The target is a core-binding (CB) domain-containing protein from the Microgenomates group, and the sequence used here may be just one domain of it. The binder is an antibody Fv.

Target sequence: MDLPKLFRSYLESQKVSSVTIKNYVADINNFLNWLTKKTGIKYQVAGKGIFNLFNQQTIEEYKTDLIAKNTPLSTINRRLSALRKFGYLGLSQGWLKKNDLSQVKNLRFSTRQPHQGILVKFKRHLERQEASQITINNYLSDLRHFLSWLELRT

Starting Fv: VH: EVQLVESGGGLVQPGGSLRLSCAASGFDFSDFYIHWVRQAPGKGLEWVARIKPSDGSTRYADSVKGRFTISADTSKNTAYLQMNSLRAEDTAVYYCARAFQLSSNLIIAFDYWGQGTLVTVSS VL: DIQMTQSPSSLSASVGDRVTITCRASQDIYANNAYQLAWYQQKPGKAPKLLIYWADILASGVPSRFSGSGSGTDFTLTISSLQPEDFATYYCQQGYSEPVTFGQGTKVEIK

Structure prediction before any mutation:
């Protein structure tokens, strides 16, 4: 059973754009590979049985591991959206009796900037080191994501 | 290739002690539950104990509680079964096994087993 | 504790026969969208080998002549066409609750 191919066909039936389909299929492949590493269960063999692991606890562990790997917040939220769609595939096929992902929340961007002082000081440091504007912007974006990650873990 | 290799079995008198080792390779040892399962000669399989190496959490069968201690050394990718106050009914081949197991409460299956090590408790 | 009872305790069969082994749990073992039941094959002097998990999912590398089924408390391992290498002892196992428990085994012998 080729779950990523079935998921692609499902998304096509939902009239989802080709760009979104490409991204969501890649997101599911990432999840399925992660699940194989965590459990040893090869999803190519387990097929529909993979939905036996499709519950809130599993998805929260996936989310936590993505945060720990410094995955950008918007990427994490897109992957959670792909997983919600994957749950609907499971429901539509009868492989999943309920879709428990309603309790798994997206990560929020803070509208408040509680680390503004640190970001300003770091920017000034990079400017003194004569870093390019592209490098400065990339490092500030990375630091902002890291600080957001720390805030979520406490 | 996933491998589990038991060692430390042998002949011991009742009341004696042995320590079994389970050396693991080919997978991320700290991520998987490691179990000990034993089989008395000519008998079926009996679960003994398990550990999650990453957090050290353990469980024991009632027949071995207080006498056996399971442990793990993640730096050596090795699990251990310290067996104290051994009895004749502890005579068995002892297997270590890796579990398909995402949570501490549910064991899906044991997908890889070692070759086993024989423990004989006899006077 | 959950008791697992296999039937028969032994059987004799010929190459090519369809073989059916049953396993009964003393209670329902359904959790996390699946029955927490596995089947193992064991040959003399060897460790058990996983055949099936979640009652009906074939483990990697296991021949398709093996299949599992069942619901509630009653489960079945089927070998559709017995091969010479299938003469062994078979065990069922529940993973629903600790302690993990196994059936007493079913020995499949050559006729």
């Amino acid at each position: 059973m080729d779950l990523p191919k079935l998921f692609r066909s499902y998304l096509e039936s939902q009239k989802v754009s080709s760009v979104t389909i490409k991204n969501y299929v890649a997101d599911i492949n990432n999840f399925l590979n992660w699940l194989t590493k965590k459990t040893g269960i090869k999803y190519q063999v387990a097929g529909k049985g993979i939905f036996n692991l499709f519950n809130q606890q599993t998805i929260e562990e996936y989310k936590t591991d993505l945060i720990a790997k410094n995955t950008p917040l918007s990427t994490i939220n897109r992957r959670l959206s792909a997983l919600r769609k994957f749950g609907y595939l499971g429901l539509s096929q009868g492989w999943l009796k309920k879709n428990d992902l309603s309790q798994v929340k997206n990560l929020r961007f803070s509208t408040r900037q509680p680390h503004q002082g640190i970001l300003v000081k770091f920017k000034r440091h990079l400017e003194r080191q004569e870093a390019s504007q592209i490098t400065i912007n990339n490092y500030l974006s990375d630091l902002r994501h890291f600080l957001s990650w720390l805030e979520l873990r406490t | 290739e996933v491998q589990l290799v038991e060692s430390g079995g042998g002949l011991v008198q009742p009341g004696g002690s042995l320590r079994l080792s389970c050396a693991a390779s080919g997978f991320d040892f700290s991520d998987f539950y490691i179990h000990w399962v034993r089989q008395a000669p000519g008998k079926g399989l009996e679960w003994v104990a398990r550990i999650k190496p990453s957090d050290g959490s353990t469980r024991y069968a009632d027949s071995v509680k207080g006498r056996f201690t399971i442990s793990a050394d993640t730096s050596k990718n090795t699990a251990y079964l310290q067996m104290n106050s051994l009895r004749a009914e502890d005579t068995a081949v002892y297997y270590c096994a890796r579990a398909f197991q995402l949570s501490s409460n549910l064991i899906i299956a044991f997908d890889y087993w070692g070759q086993g090590t024989l423990v004989t408790v006899s006077s | 504790d959950i008791q697992m009872t296999q039937s028969p305790s032994s059987l004799s069969a010929s190459v090519g026969d369809r073989v059916t082994i049953t396993c009964r749990a003393s209670q329902d073992i359904y959790a996390n969208n699946a029955y927490q039941l596995a089947w193992y094959q064991q040959k003399p002097g060897k460790a058990p080998k996983l055949l099936i998990y979640w009652a009906d999912i074939l483990a990697s590398g296991v021949p398709s002549r093996f299949s599992g089924s069942g619901s509630g408390t009653d489960f079945t391992l089927t070998i559709s066409s017995l091969q010479p290498e299938d003469f062994a002892t078979y065990y069922c196992q529940q993973g629903y609750s600790e302690p993990v428990t196994f059936g007493q085994g079913t020995k499949v012998e050559i006729k």

The site is a patch of helices and connecting loops, running mainly from Trp34 to Glu61 and mixing hydrophobic, small and charged residues. Binder residues carry the prefix H: or L: for the heavy or light chain, and target residues have none. Numbering is sequential along each chain and follows no antibody scheme. All structures and outcomes here are computed, so a verdict reflects how favorable a predicted interface looks and never a measured affinity.

In the starting design, H:Phe32 in CDR-H1 rests on Thr39 and Gly40. From CDR-H3, H:Phe100 lies against Gly40 and Ile41, and H:Leu102 against Thr39 and Thr58. L:Asn33 and L:Ala34 in CDR-L1 meet Asn52. In CDR-L2, L:Trp54 covers Ile41, Gly49, Asn52 and Leu53, while L:Ile57 touches Ala46 and L:Ser60 touches Val45. This design is the first running best, and each candidate is built on, and compared with, the running best of the moment.

The first candidate, H:Phe32→Met/L:Asn33→Asp, is predicted to be harmful. It trades the ring on Thr39 and Gly40 for a flexible chain and puts a negative charge where a neutral amide met Asn52. The model cannot place this Fv with confidence, so the new contacts are unknown, and either mutation could be responsible.

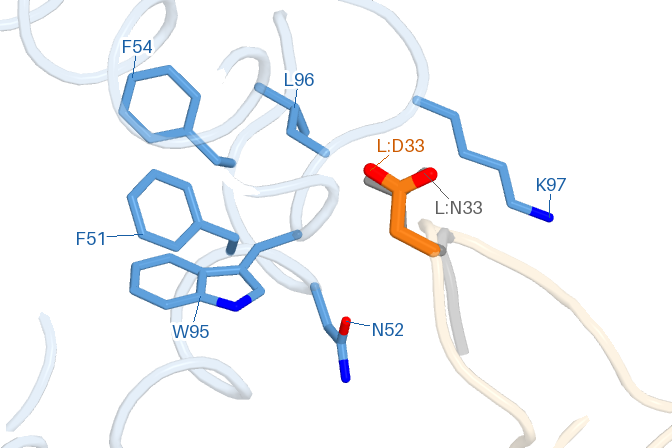
L:Asn33→Asp laid onto the earlier pose near Phe51, Asn52 and Phe54, with the old side chain gray, the new one orange and target residues blue, as in every close-up. The close-ups each come from a single predicted structure, whose polar contacts are dashed; the text counts only contacts that most of the models share.

L:Asn33→Arg, on its own, is expected to reduce affinity. A long, positive side chain replaces the short amide against Asn52. No reliable pose emerges, which leaves the loss without a structural explanation.

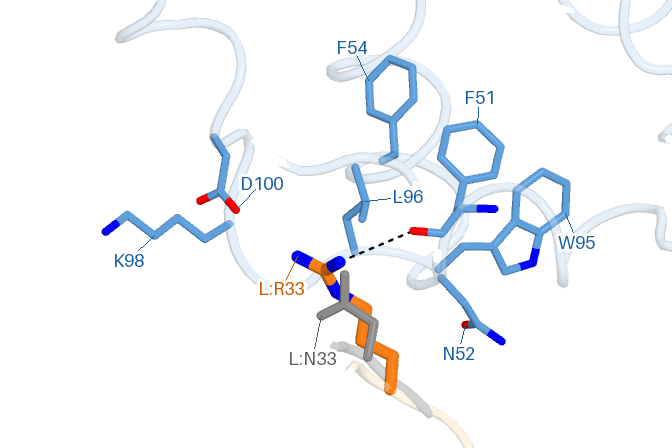
L:Asn33→Arg with Phe51, Asn52, Phe54 and Asp100 of the target.

With L:Ala59→Met, predicted affinity is lower. This CDR-L2 alanine only grazes Val45, and the binding mode becomes uncertain with methionine. The extra bulk may disturb the loop itself, but such a faint contact says little about the cause.

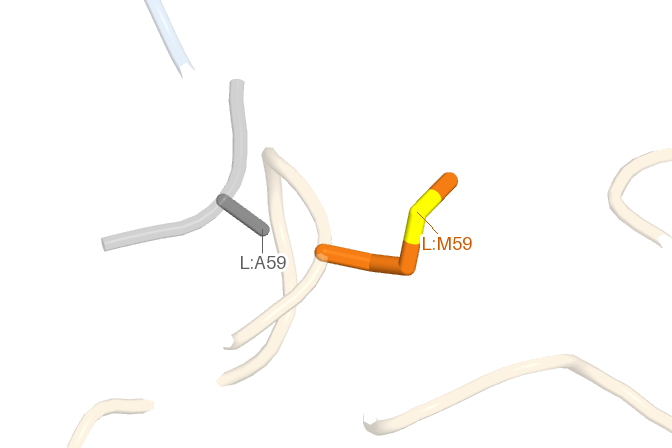
L:Ala59→Met, with no target residue near enough to be drawn.

The pair H:Phe32→Tyr/L:Trp54→Tyr is predicted to be harmful. Both positions stay aromatic, yet the complex has no dependable geometry. Tyrosine may be too small to span Ile41, Gly49, Asn52 and Leu53 as tryptophan does, although the hydroxyl added near Thr39 and Gly40 could also matter.

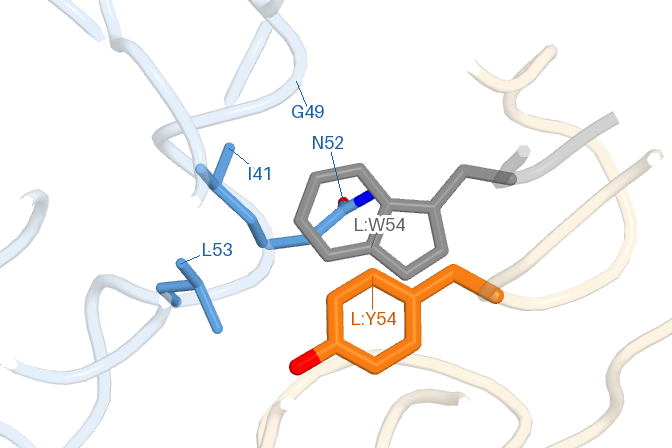
L:Trp54→Tyr beside Ile41, Gly49, Asn52 and Leu53.

Predicted affinity falls with H:Ala99→Ser/L:Ile57→Pro/L:Leu58→Glu/L:Ser60→Gly. Beforehand, L:Ile57 and L:Ser60 lie on Ala46 and Val45, while H:Ala99 and L:Leu58 merely brush Thr39 and Val45, respectively. The candidate finds no settled position on the target. Proline, glycine and a new charge could together reshape CDR-L2, but their effects cannot be separated.

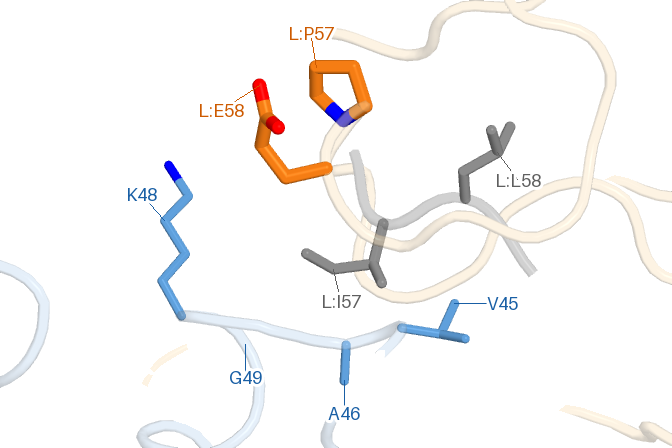
L:Ile57→Pro and L:Leu58→Glu laid onto the earlier pose near Val45, Ala46, Lys48 and Gly49.

L:Ala34→Phe is expected to reduce affinity. The alanine's methyl group sits against Asn52, and a phenyl ring plausibly needs more room than this spot offers. That remains an inference, since the docking is too uncertain to inspect.

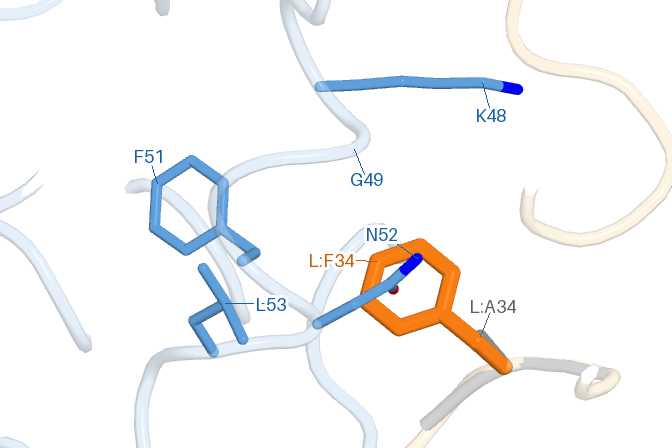
L:Ala34→Phe laid onto the earlier pose, with Gly49, Phe51, Asn52 and Leu53 nearby.

H:Phe100→Tyr is predicted to be helpful. Where phenylalanine lay on Gly40 and Ile41, tyrosine lies on Thr39. A ring with a polar tip may suit this partly polar surface, though no hydrogen bond appears to account for the gain. As the only mutation it earns the credit, and the candidate becomes the running best.

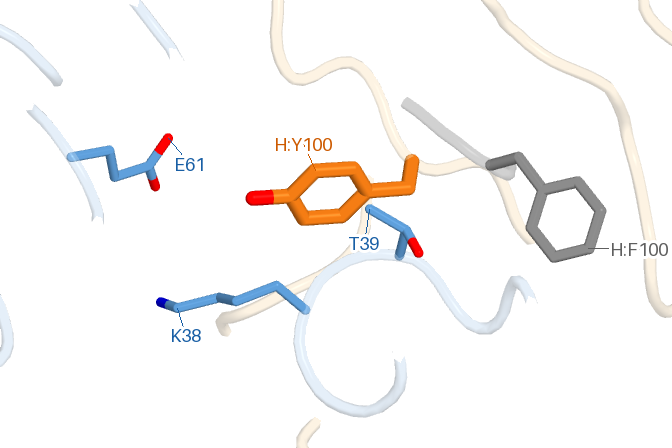
H:Phe100→Tyr with Lys38, Thr39 and Glu61, the old binder laid onto the new pose.

For H:Phe32→Tyr/H:Ser54→Phe, predicted affinity is much lower. H:Phe32 had been resting on Thr39 and Gly40, whereas H:Ser54 in CDR-H2 had no lasting contact, and the new complex cannot be modelled reliably. Tyrosine at H:32 has now appeared in two unfavorable candidates, which casts suspicion on it, but each time it has a companion mutation.

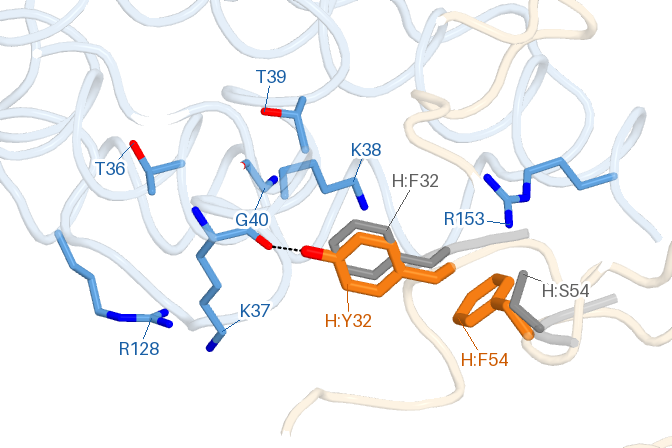
H:Phe32→Tyr/H:Ser54→Phe with target residues including Lys37, Lys38, Thr39 and Gly40.

H:Ser30→Asp/H:Ser104→Gly/H:Ala109→Gln/L:Ile57→Tyr is expected to enhance affinity greatly. In the running best, L:Ile57 only skims Ala46 and Gly49, while tyrosine packs against both. Such small residues leave a shallow surface that a flat ring can cover. H:Asp30, like the serine before it, makes no steady contact, H:Gly104 gives up a faint touch on Gln57, and H:Gln109 just reaches Ile41.

Elsewhere, H:Tyr100 gains Leu53 and H:Leu102 gains Glu61, while L:Ala34 leaves Asn52. L:Tyr57 offers the most direct explanation, but a resettled CDR-H3 may contribute too, and no mutation is isolated. All four are carried forward in the new running best.

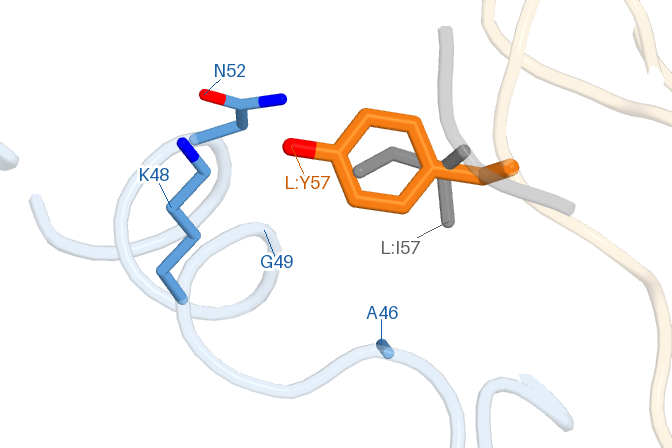
L:Ile57→Tyr with Ala46, Lys48, Gly49 and Asn52.

H:Leu102→Ala/H:Ser103→His is predicted to be very harmful. The leucine now nestles among Trp34, Thr39, Thr58 and Glu61, and the serine forms a hydrogen bond with Thr58. After mutation, no trustworthy pose remains. Alanine probably leaves the leucine's space unfilled, and histidine may be too bulky to stand in for serine.

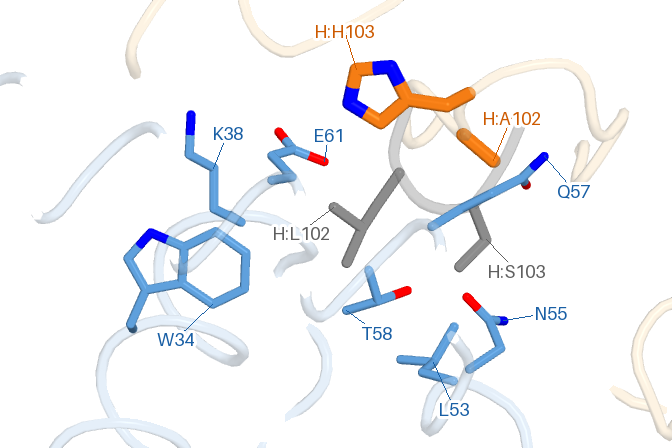
H:Leu102→Ala/H:Ser103→His with Trp34, Gln57, Thr58 and Glu61 among the target residues.

The single mutation H:Asp111→Gln is expected to reduce affinity sharply. The aspartate, at the base of CDR-H3, has only marginal contact with Thr39 and Gly40, and glutamine has no steady contact. The larger changes lie elsewhere: packing is lost between H:Asp31 and Lys38, H:Phe32 and Thr39, and H:Tyr100 and Leu53. H:Ser103 gains hydrogen bonding to Glu61, which evidently does not compensate. In many antibodies this aspartate braces the loop by pairing with an arginine, here H:Arg98, so its role may be to position other residues.

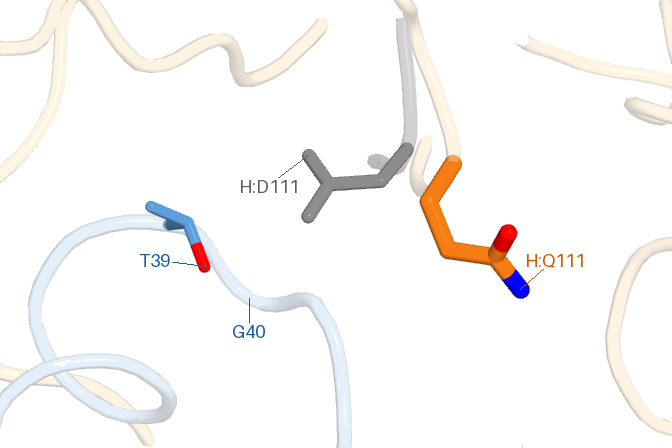
H:Asp111→Gln next to Thr39 and Gly40.

Predicted affinity drops steeply with L:Tyr57→Gly/L:Leu58→Met, and the model no longer settles on a binding mode. Glycine removes the ring covering Ala46 and Gly49 and loosens the backbone. This seems a likelier cause than the mild change at L:Leu58, which hardly reaches Val45, though the two are tested together.

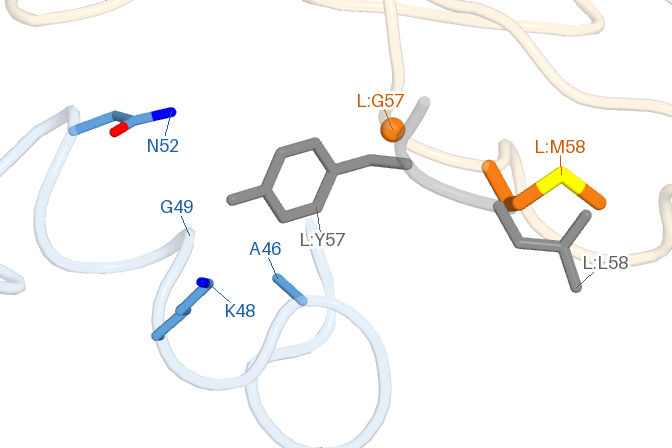
L:Tyr57→Gly/L:Leu58→Met with Ala46, Lys48, Gly49 and Asn52.

H:Arg98→Thr/H:Leu102→Asp is predicted to be strongly harmful, and its placement on the target is unresolved. Aspartate would bring a negative charge into the leucine's space beside Trp34 and close to the acidic Glu61. H:Arg98 only brushes Gly40, but losing it could also weaken the base of CDR-H3. Both replacements of H:Leu102 remove hydrophobic bulk and fare badly, although neither is tested alone.

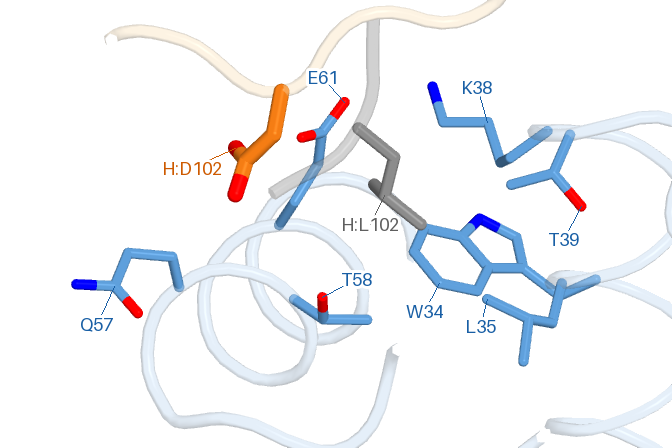
H:Leu102→Asp laid onto the earlier pose near Trp34, Thr39, Thr58 and Glu61.

H:Ser103→Thr/L:Leu58→Phe is predicted to be harmless, with affinity expected to stay about the same. Threonine gives up the hydrogen bond to Thr58 for light touches on Leu53, Asn55, Gln57 and Thr58, while phenylalanine stays as loosely associated with Val45 as leucine was. That particular hydrogen bond therefore looks dispensable. With nothing gained, the running best is unchanged.

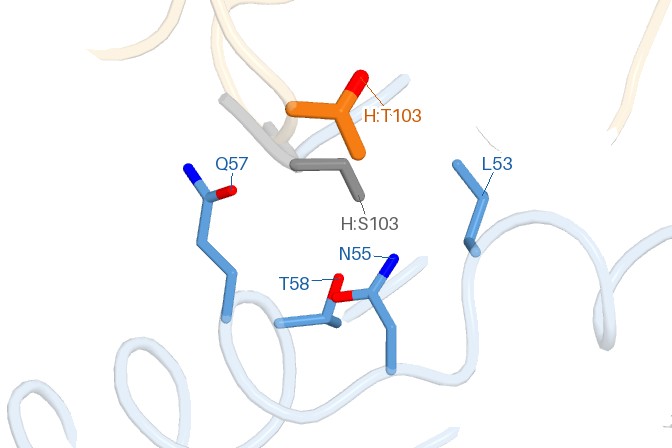
H:Ser103→Thr with Leu53, Asn55, Gln57 and Thr58.

With L:Ala31→Ser/L:Asn33→Arg, predicted affinity is higher. Neither alanine nor serine at L:31 holds a contact with the target. The arginine keeps the packing on Asn52, adds hydrogen bonds to the backbone of Phe51 and Phe54, and forms a salt bridge with Asp100. Its length and positive guanidinium group suit a site that offers backbone carbonyls and a carboxylate together.

The same arginine was unfavorable alone in the starting design, so its value appears to depend on context. The intervening mutations may hold the Fv where the arginine can reach these partners, or L:Ser31 may adjust the loop. Both mutations join the running best.

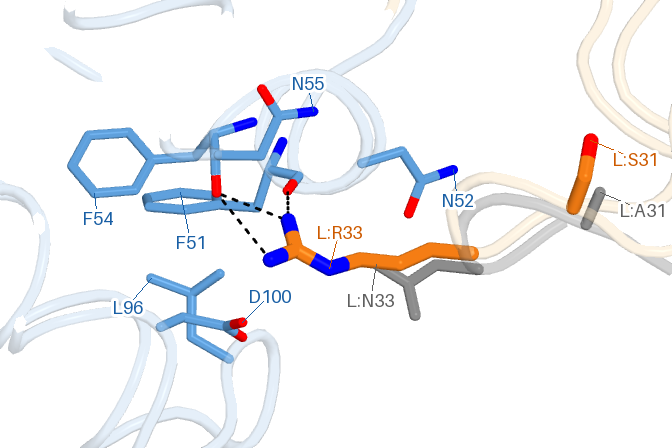
L:Ala31→Ser/L:Asn33→Arg with Phe51, Asn52, Phe54 and Asp100.

H:Tyr100→Phe/H:Asn105→Ile/H:Gln109→Ala/L:Arg33→Asn is expected to reduce affinity substantially. Phenylalanine keeps the tyrosine's contacts with Thr39, Ile41 and Leu53, and isoleucine adds packing on Leu53 where asparagine had none. However, H:Ala109 loses the slight touch on Ile41, and L:Asn33 retains only Asn52, without the hydrogen bonds or salt bridge. H:Leu102, though unchanged, comes away from Trp34, Thr58 and Glu61. The losses at L:33 and H:102 plausibly outweigh the new packing, but no single mutation can be blamed.

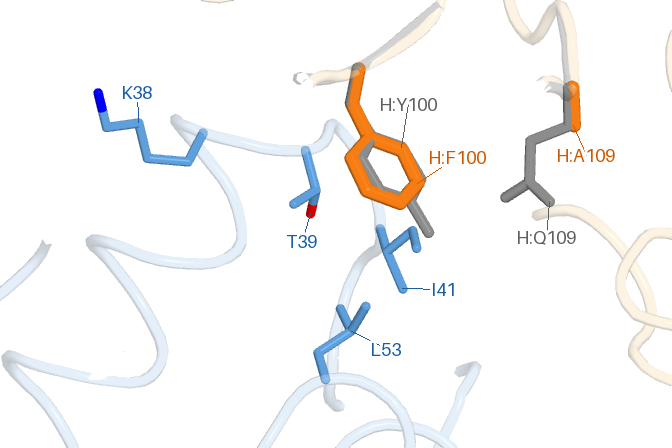
H:Tyr100→Phe and H:Gln109→Ala with Lys38, Thr39, Ile41 and Leu53, the old binder laid onto the new pose.

The best design overall is thus the candidate that added L:Ala31→Ser/L:Asn33→Arg. It also carries H:Ser30→Asp/H:Phe100→Tyr/H:Ser104→Gly/H:Ala109→Gln/L:Ile57→Tyr. Its interface is modelled with confidence, and its predicted affinity is much higher than that of the starting design.

Final Fv: VH: EVQLVESGGGLVQPGGSLRLSCAASGFDFDDFYIHWVRQAPGKGLEWVARIKPSDGSTRYADSVKGRFTISADTSKNTAYLQMNSLRAEDTAVYYCARAYQLSGNLIIQFDYWGQGTLVTVSS VL: DIQMTQSPSSLSASVGDRVTITCRASQDIYSNRAYQLAWYQQKPGKAPKLLIYWADYLASGVPSRFSGSGSGTDFTLTISSLQPEDFATYYCQQGYSEPVTFGQGTKVEIK

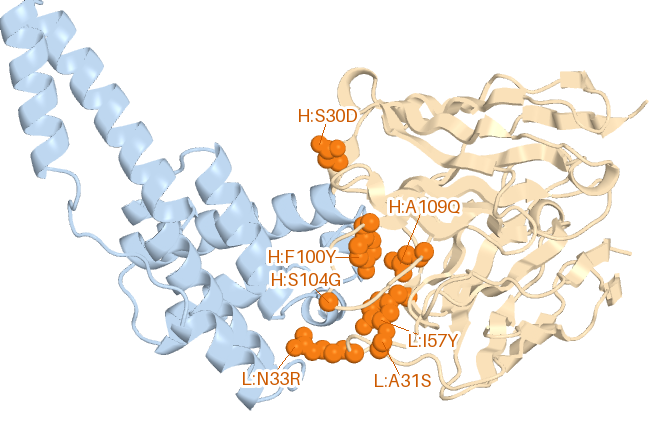
The whole final complex, with the target pale blue, the binder pale orange and side chains that differ from the start shown as orange spheres.

Against this target, the predictions favor a largely aromatic center. L:Trp54 spans Ile41, Gly49, Asn52 and Leu53, supported by the framework residue L:Tyr53 on Ile41 and by L:Tyr57 on Gly49. On the heavy chain, they favor tyrosine at H:100 against Thr39, Ile41 and Leu53, phenylalanine at H:32 against Lys38 and Thr39, and a hydrophobic side chain such as leucine at H:102 among Trp34, Thr39, Thr58 and Glu61.

Complementary charges flank this center. H:Asp31 pairs with Lys38, and L:Arg33 reaches Asp100 and the backbone of Phe51 and Phe54, although the arginine is favored only alongside the other mutations. A small polar residue suits H:103, where the final serine has a backbone hydrogen bond with Gln57, and L:58 tolerates leucine or phenylalanine.

The predictions argue against adding bulk at L:34 or L:59, and for keeping H:Asp111 even though it scarcely meets the target. On the weaker evidence of combined mutations, they also disfavor replacing H:Phe32, shrinking L:Trp54, putting alanine or an acid at H:102, and putting glycine or proline at L:57.